The target is a yeast (Saccharomycetales) ribosomal protein/NADH dehydrogenase domain-containing protein, or possibly one domain of it.

Target sequence: MSKFVIPTALKELRFHLSQTGEASIPVRNFLTKNYPSLKTQSNYKLPILIRESYGIPPTLTARFERGEEVKTSLEGLDEAGVEKALNELLKR

Starting nanobody, numbered sequentially along the chain: QVQLVESGGGLVRTGGSLRLSCAASGSSVFILTFKWYRQAPGLQREWIATITNEGEIEYASSVEGRFTGSRENEETVYLYLNNLEPEDTAVYYCEVLVLLSWKRYWGQGTQVTVSS

Predicted starting complex, target first:
């Protein structure tokens, strides 16, 4: 079974996070484990932008058809919470 | 463990061009970000360009329009230096940010010398 179901309406994912910040540890770990699966399950067609800056809190943005964007904070979530937040965005 | 090799430096006349390359080895490693820096004698290291995991490129204003970066594949990037001036003389370095470790690694650098 696929861990992620990537809708065709989804055009881009953007993760913003810190390379060293503690608030971004769960998101960094999530990406380490799941980034390859996300690329594979979208047939390498979904851009997944990973933008790091010093000290920023972690966020996730999804851009859909017609330019609609949905942004959510990942701060305070554990790895499972990050996965749930992503899947909530994917099922819109 | 990641090893970086910069190459392509050399001596060129003012107005000349060079292509620098940065190749990462350690094939099980995913490179998130490549960055180019340079350091002239007696000066601090200067950021020049960032190439993201999806191939987007951002340049420092000092080189925009003259230098062009590209990402050939997951492990190799190029930096094309055009219309070189003596002030571009420096050692050029590549830096990578690695997905698995979230650590940065640097190469040994490649010398670019621009004569008048």
């Amino acid at each position: 079974m696929s861990k992620f179901v990537i809708p065709t309406a989804l055009k881009e994912l953007r993760f913003h996070l810190s390379q060293t910040g503690e608030a971004s540890i769960p998101v960094r770990n999530f990406l380490t484990k799941n980034y390859p699966s996300l690329k594979t399950q979208s047939n390498y067609k979904l851009p997944i932008l990973i933008r790091e800056s010093y000290g920023i809190p972690p966020t996730l943005t999804a851009r859909f058809e017609r330019g609609e964007e949905v942004k959510t904070s990942l701060e305070g979530l554990d790895e499972a919470g990050v996965e749930k937040a992503l899947n909530e965005l994917l099922k819109r | 463990q990641v090893q970086l090799v910069e190459s392509g430096g050399g001596l060129v006349r003012t107005g000349g061009s060079l292509r620098l390359s940065c190749a990462a080895s350690g094939s099980s490693v995913f490179i998130l970000t490549f960055k180019w820096y340079r350091q002239a004698p007696g000066l601090q290291r200067e950021w020049i360009a960032t190439i993201t995991n999806e191939g987007e490129i951002e340049y420092a204003s000092s080189v925009e329009g003259r230098f062009t970066g590209s990402r050939e594949n997951e492990e190799t990037v190029y930096l094309y230096l055009n219309n070189l001036e003596p002030e571009d003389t420096a050692v050029y370095y590549c830096e990578v940010l690695v997905l698995l470790s979230w650590k940065r690694y640097w190469g040994q650098g490649t010398q670019v010398t621009v004569s008048s």

All structures and binding outcomes here are computed predictions, not experimental measurements.

## Trial 1: positions 53 and 102

With the starting nanobody as the running best, do Asn53 to Arg and Trp102 to Glu increase predicted binding, decrease it or leave it unchanged? They decrease it sharply, and the variant cannot be placed reliably.

The binder's Asn53, in CDR2, hydrogen-bonds to the target's Tyr35 and the backbone of Ile48 and Ile50. Its Trp102, in CDR3, lies against the target's Leu17, Arg28 and Leu31 and hydrogen-bonds with Gln19, Arg28 and Thr32. Either loss could matter.

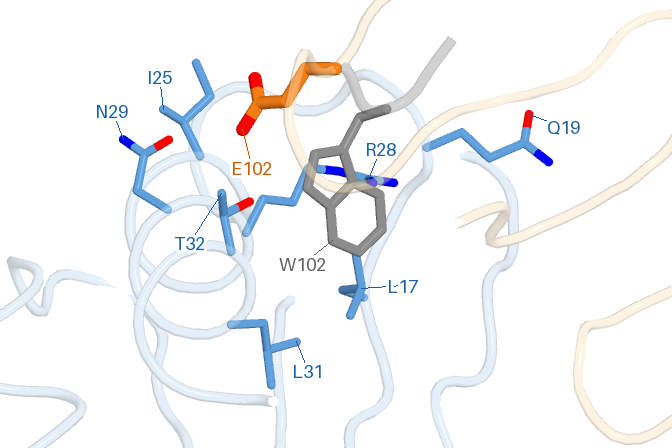
Trp102 to Glu near target Leu17, Arg28 and Leu31, with the old side chain gray, the new one orange and target residues blue. Throughout, dashed lines are the polar contacts of just the one model drawn; the description keeps to bonds found in a majority of the models.

## Trial 2: positions 30, 99 and 104

Suppose the binder carries Phe30 to Ile, Leu99 to Asn and Arg104 to Leu. Is it predicted to bind more poorly? Yes, far more poorly, with no dependable pose.

Phe30, in CDR1, rests against target Tyr35. In CDR3, Leu99 nestles among target Leu31, Thr32 and Tyr35, while Arg104 hydrogen-bonds to Gln19 and forms a salt bridge with Glu52. Polar Asn may suit that greasy patch badly, but no mutation is isolated.

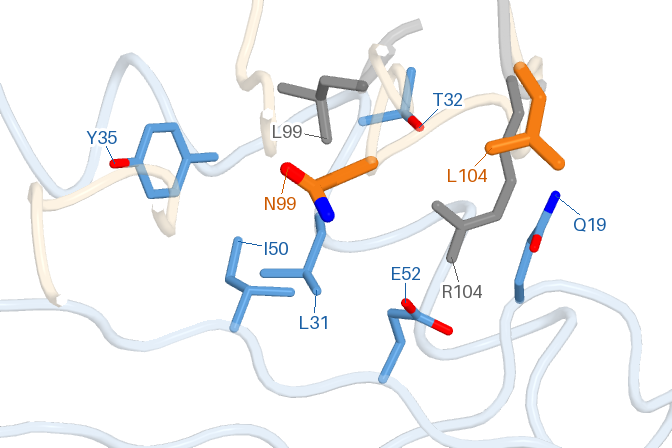
Leu99 to Asn and Arg104 to Leu, overlaid on the earlier pose near target Tyr35, Gln19 and Glu52.

## Trial 3: position 97

Does Leu97 to His leave modelled binding better or worse than the running best? Worse.

This CDR3 leucine leans on target Gln19. The more polar, rigid imidazole may fit less comfortably there, though the pose is too uncertain to tell.

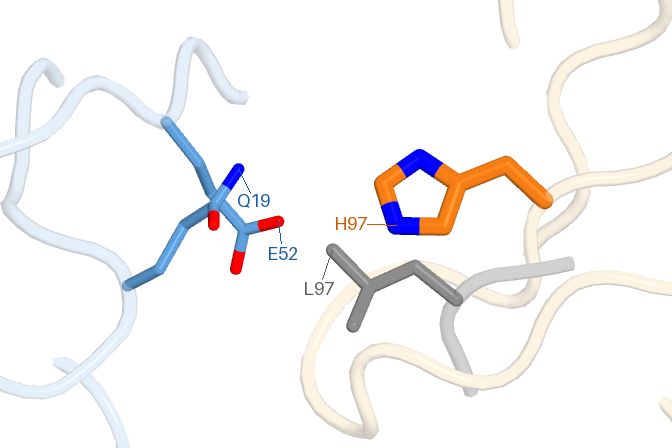
Leu97 to His beside target Gln19 and Glu52.

## Trial 4: positions 53, 97 and 104

Is a variant with Asn53 to Asp, Leu97 to Arg and Arg104 to Lys expected to outperform the running best? No, it falls far short and has no trustworthy placement.

Lys keeps the charge that pairs with target Glu52, while Arg97 adds another near Gln19. Asp lacks the amide with which Asn53 can donate hydrogen bonds to the target's backbone. Their separate effects are unknown.

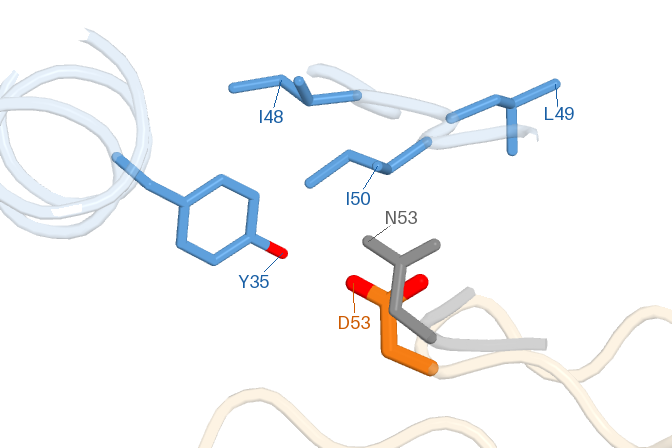
Asn53 to Asp, overlaid on the earlier pose near target Tyr35, Ile48 and Ile50.

## Trial 5: positions 102 and 103

How would you classify the predicted effect of Trp102 to Phe and Lys103 to Arg? Binding decreases, and the pose becomes unreliable.

Lys103 only grazes target Gln19, so suspicion falls on position 102. Phe remains aromatic but is smaller and lacks tryptophan's hydrogen-bonding ring NH.

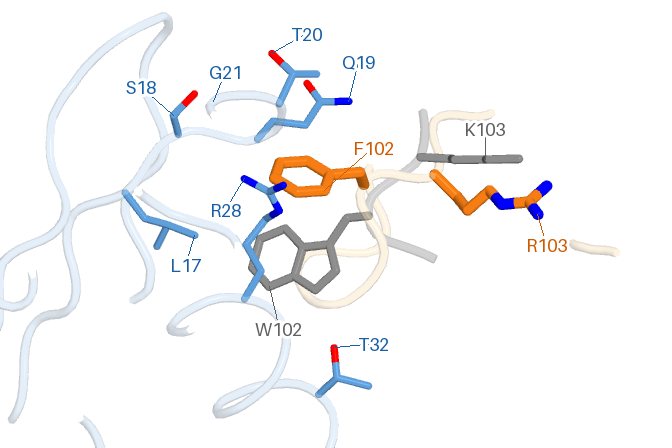
Trp102 to Phe and Lys103 to Arg, overlaid on the earlier pose near target Leu17, Gln19 and Arg28.

## Trial 6: positions 53 and 99

If Asn53 to Arg and Leu99 to Arg are present, should we expect a poorer binder? Yes, a much poorer one, whose position cannot be resolved.

One long, charged side chain replaces a compact amide at the target's Ile48–Ile50 strand, and another replaces a leucine against its Leu31–Tyr35 helix. Either could crowd the interface.

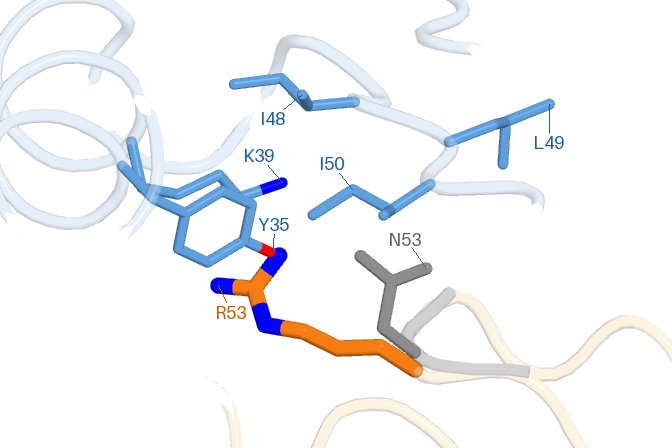
Asn53 to Arg, overlaid on the earlier pose near target Tyr35, Lys39 and Ile48.

## Trial 7: positions 97 and 102

Do Leu97 to His and Trp102 to Glu make predicted binding better or worse? Neither; it looks about equal.

His97 just brushes target Glu52, and Glu102 meets Thr20 instead of tryptophan's partners. The binder's Phe30 gains target Thr32 and Ile50, and Glu54 gains a hydrogen bond to Tyr35, while Asn53, Glu56 and Leu99 each lose an interaction. Since His97 alone fares worse, a shifted fit may be compensating. The running best stays.

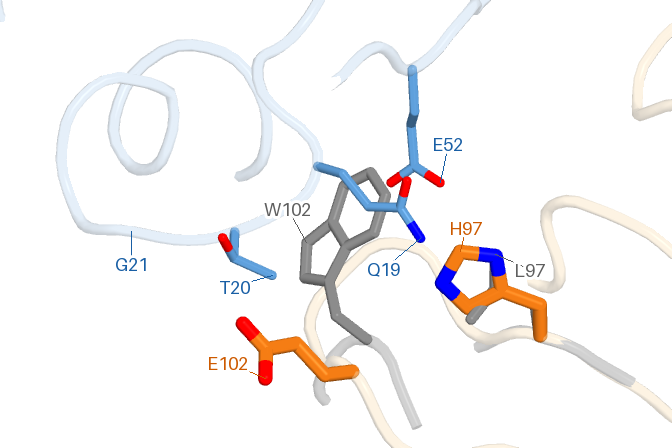
Trp102 to Glu and Leu97 to His near target Thr20 and Glu52, with the old binder overlaid on the new pose.

## Trial 8: position 99

Does Leu99 to Phe outperform the running best in the prediction? No, they perform alike, and it is not kept.

Phe covers the same target residues, Leu31, Thr32 and Tyr35, suggesting room for a larger hydrophobe. However, its backbone hydrogen bond to Thr32 disappears, as does the bond from binder Trp102 to Arg28's backbone.

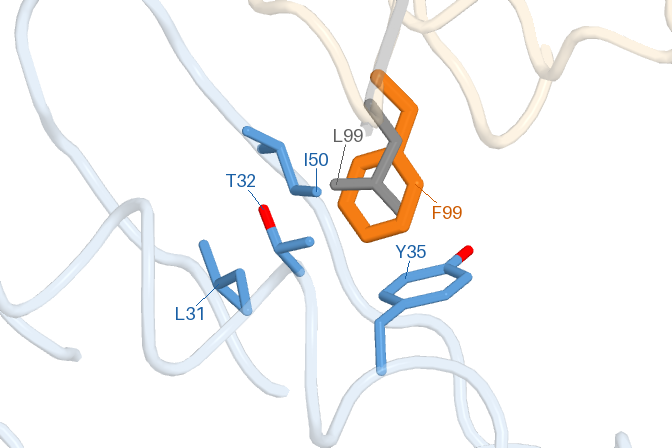
Leu99 to Phe among target Leu31, Thr32, Tyr35 and Ile50.

## Trial 9: position 29

Does Val29 to Ile raise or lower computed binding, or leave it unchanged? It is essentially unchanged, so Val stays.

Neither side chain at this CDR1 position touches the target consistently, so the extra carbon probably has little to do.

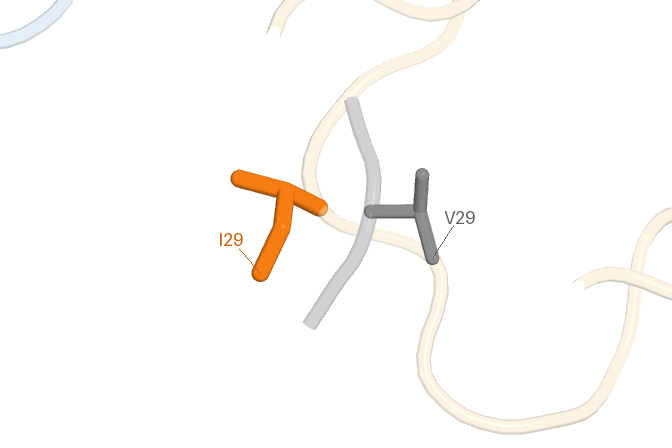
Val29 to Ile, with no target residue close enough to draw.

## Trial 10: positions 98, 101 and 102

Suppose we make Val98 to Asp, Ser101 to Asn and Trp102 to Phe. Does predicted binding suffer? Yes, and the pose is left in doubt.

Val98 and Ser101 have no lasting target contacts, though they could shape CDR3. Only Trp102 to Phe directly alters an established contact, around target Leu17, Arg28 and Leu31.

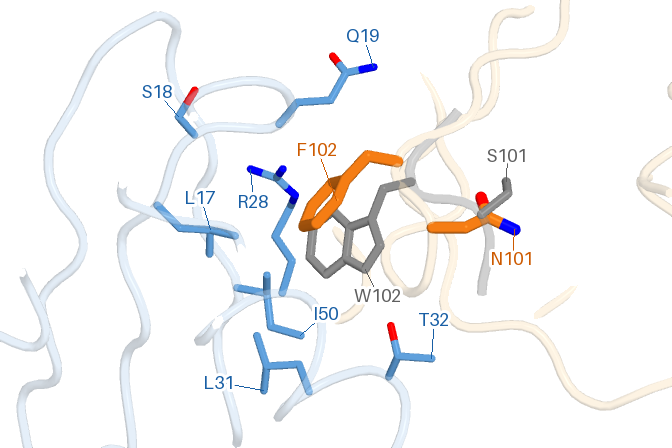
Trp102 to Phe and Ser101 to Asn, overlaid on the earlier pose near target Leu17, Arg28 and Leu31.

## Trial 11: position 102

Is Trp102 to Phe alone predicted to bind better or worse than the running best? Worse, again without a reliable pose.

This mutation could therefore account for trials 5 and 10. In the original fit, the indole's breadth and its NH probably both help between target Leu17 and the Arg28–Thr32 helix.

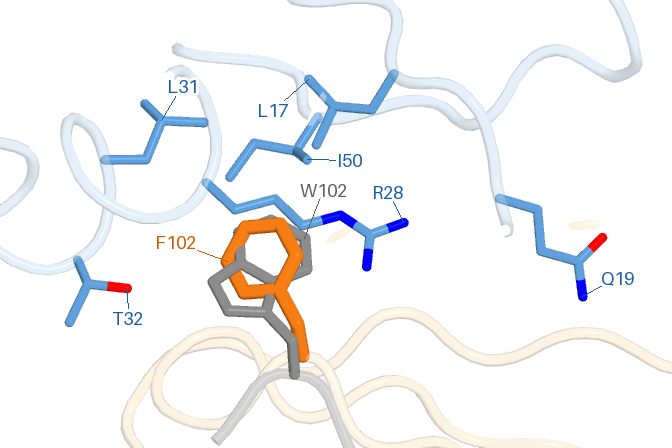
Trp102 to Phe near target Leu17, Arg28, Leu31 and Thr32.

## Trial 12: positions 32, 99 and 104

Does a variant with Leu32 to Val, Leu99 to Phe and Arg104 to Ser outperform the running best? Yes, it is predicted to, and it becomes the new running best.

The binder's Val32, in CDR1, sits against target Ile50, which Leu32 only skimmed. Phe99 keeps the helix contacts and also reaches Ile50. Ser104 retains a hydrogen bond to Gln19 but gives up the Glu52 salt bridge. Closer hydrophobic packing may explain the gain, but Phe99 alone was neutral, so credit goes to the combination.

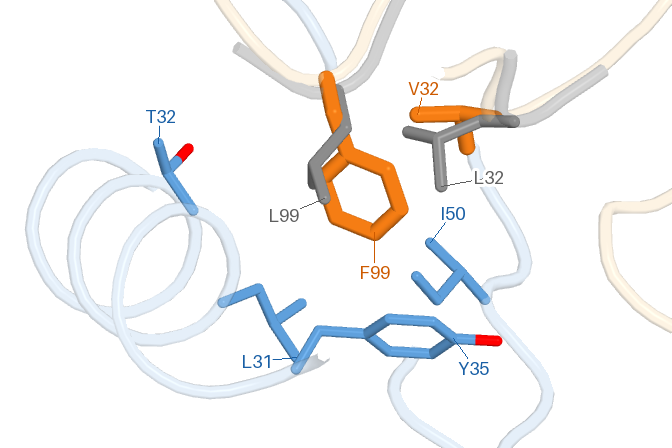
Leu99 to Phe and Leu32 to Val near target Tyr35 and Ile50.

## Trial 13: position 57

What does Ile57 to Thr do to predicted binding? It increases it, and the mutation is carried forward.

Neither residue at this CDR2 position holds a contact with the target. Elsewhere, binder Phe30 gains target Pro36 and Leu97 loses Glu52. The effect appears indirect, and these contacts do not explain it.

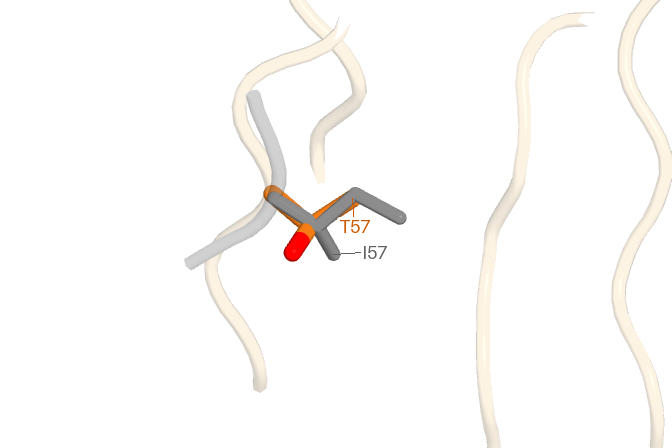
Ile57 to Thr, with no target residue close enough to draw.

## Trial 14: positions 30 and 101

With Phe30 to Gly and Ser101 to Thr, would the binder be expected to do worse? No, better, and both join the running best.

Gly30 gives up the ring's contacts with target Tyr35 and Pro36, while binder Val29 now meets Pro36. Position 101 still makes no persistent contact. Glycine may let CDR1 settle differently, though neither mutation is tried alone.

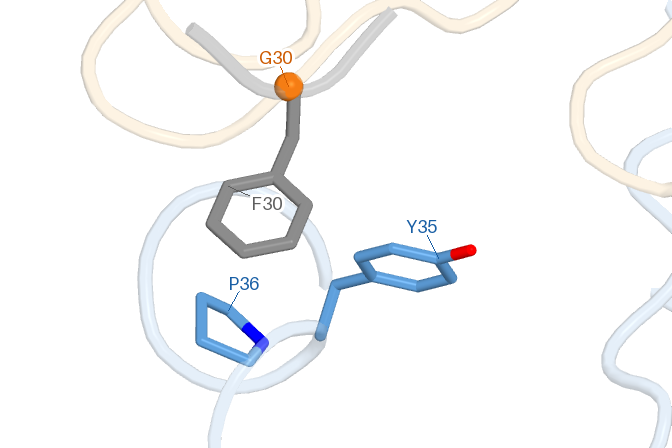
Phe30 to Gly beside target Tyr35 and Pro36.

## Trial 15: position 53

Does Asn53 to Asp leave predicted binding better or worse? Far worse, with no credible pose.

Asp is nearly the same shape as Asn, which points to chemistry. Its carboxylate cannot donate hydrogen bonds and probably faces backbone carbonyls on the target's Ile48–Ile50 strand.

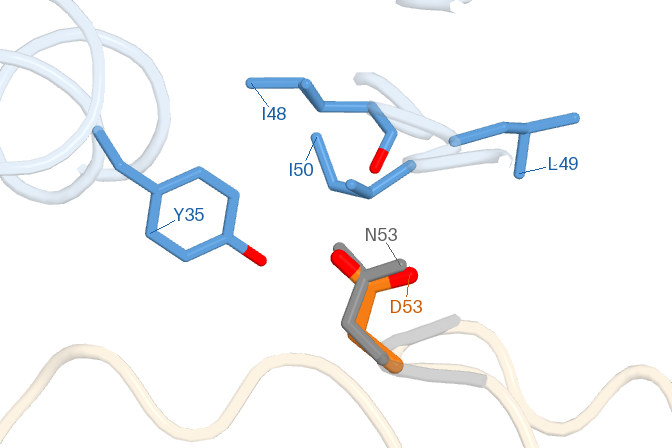
Asn53 to Asp, overlaid on the earlier pose near target Tyr35, Ile48 and Ile50.

## Trial 16: positions 102 and 104

Can Trp102 to Phe with Ser104 to Thr beat the running best in modelled binding? No, it trails by a wide margin and cannot be positioned reliably.

Thr keeps a hydroxyl that might still reach target Gln19. Losing the indole is the likelier cause, given trial 11, but Thr may contribute.

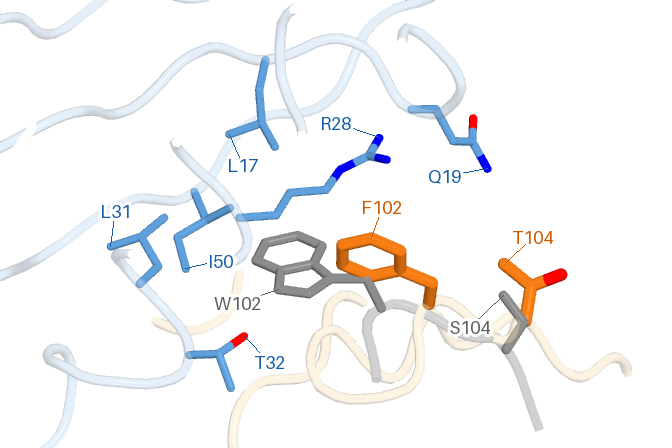
Trp102 to Phe and Ser104 to Thr near target Leu17, Gln19 and Arg28.

## Trial 17: positions 53, 97 and 102

Is predicted binding increased, decreased or unchanged by Asn53 to Gln, Leu97 to Glu and Trp102 to Tyr? Greatly decreased, and the pose is uncertain.

Gln extends the amide that meets the target's strand, Glu brings negative charge near target Glu52, and Tyr places its hydrogen-bond donor differently from Trp. Any of these could be responsible.

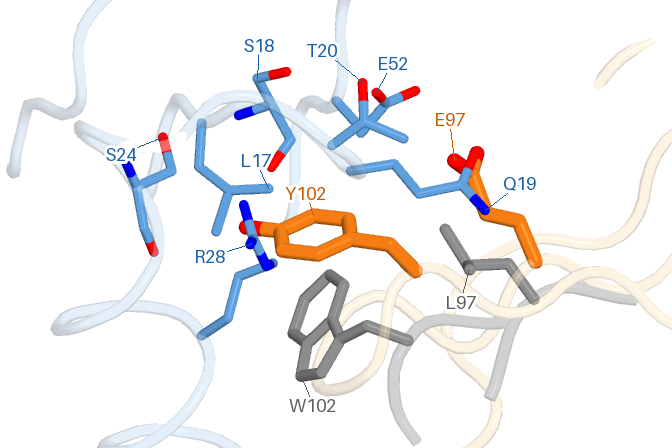
Trp102 to Tyr and Leu97 to Glu, overlaid on the earlier pose near target Gln19, Arg28 and Glu52.

## Trial 18: position 53

Suppose Asn53 to Leu is present. Is the predicted binder poorer? Yes, by far, and it has no settled pose.

Leu could touch target Ile50, but its side chain cannot hydrogen-bond to Tyr35 or the backbone. Taken with Asp, Gln and Arg, this suggests a site that needs a short, neutral amide.

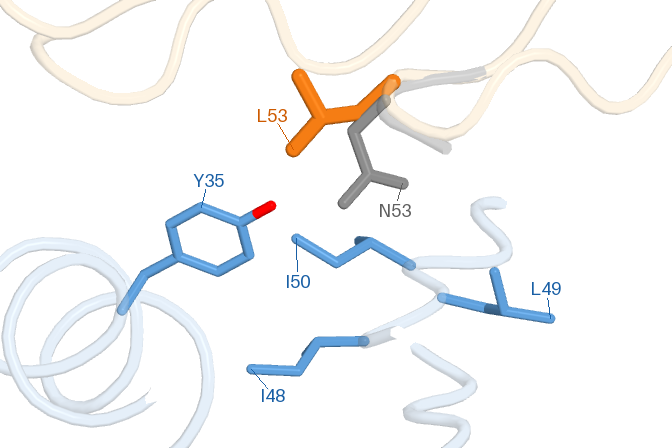
Asn53 to Leu near target Tyr35, Ile48 and Ile50.

## Trial 19: position 54

Does Glu54 to Pro make computed binding better or worse? Much worse, leaving no reliable placement.

In CDR2, Glu54 forms a salt bridge with target Lys39, lies along Pro47, Ile48 and Leu49, and hydrogen-bonds to Ile48's backbone. Proline removes the charge and restricts the loop, possibly disturbing binder Asn53 too.

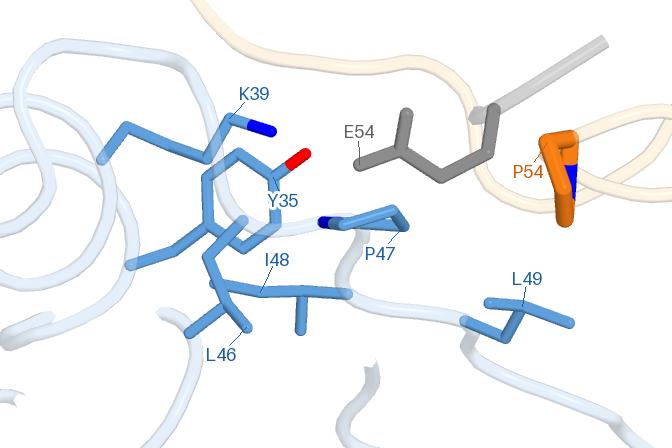
Glu54 to Pro near target Lys39, Pro47, Ile48 and Leu49.

## What this target wants

The best design overall comes from trial 14 and is predicted to bind far better than the start, in a confidently modelled pose. It carries Phe30 to Gly, Leu32 to Val, Ile57 to Thr, Leu99 to Phe, Ser101 to Thr and Arg104 to Ser.

Final sequence: QVQLVESGGGLVRTGGSLRLSCAASGSSVGIVTFKWYRQAPGLQREWIATITNEGETEYASSVEGRFTGSRENEETVYLYLNNLEPEDTAVYYCEVLVFLTWKSYWGQGTQVTVSS

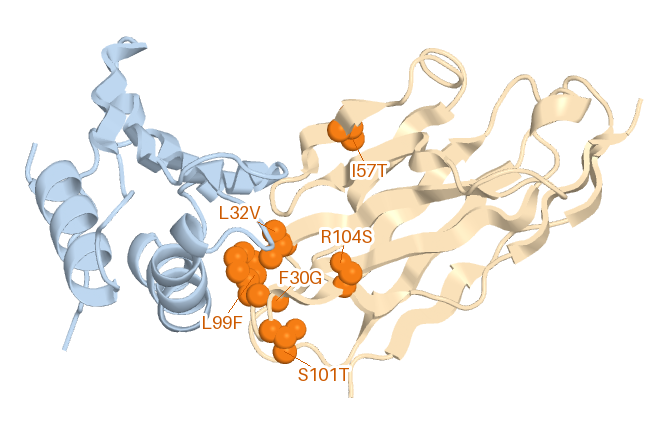
The final complex, with the target pale blue, the binder pale orange and side chains that differ from the start as orange spheres.

Along the target's Ile48–Arg51 strand, the predictions favor a polar CDR2. Asn53 supplies a compact amide for the backbone and Tyr35, and Glu54 pairs with Lys39. Glu56 pairs with Arg51, although it is never varied.

Against the target's helix and Ile50, they favor hydrophobic side chains: Phe99 together with Val32, and Val29 at Pro36. Trp102 is preferred between target Leu17, Arg28 and Leu31, with Leu97 and a small hydroxyl at 104 beside Gln19. The best design needs neither an aromatic ring at 30 nor a salt bridge to Glu52, and Thr57 helps without direct contact.

The predictions argue against replacing Asn53, putting proline at 54 or shrinking Trp102 to Phe. Polar or charged residues at 99 also look risky, though they appear only alongside other mutations.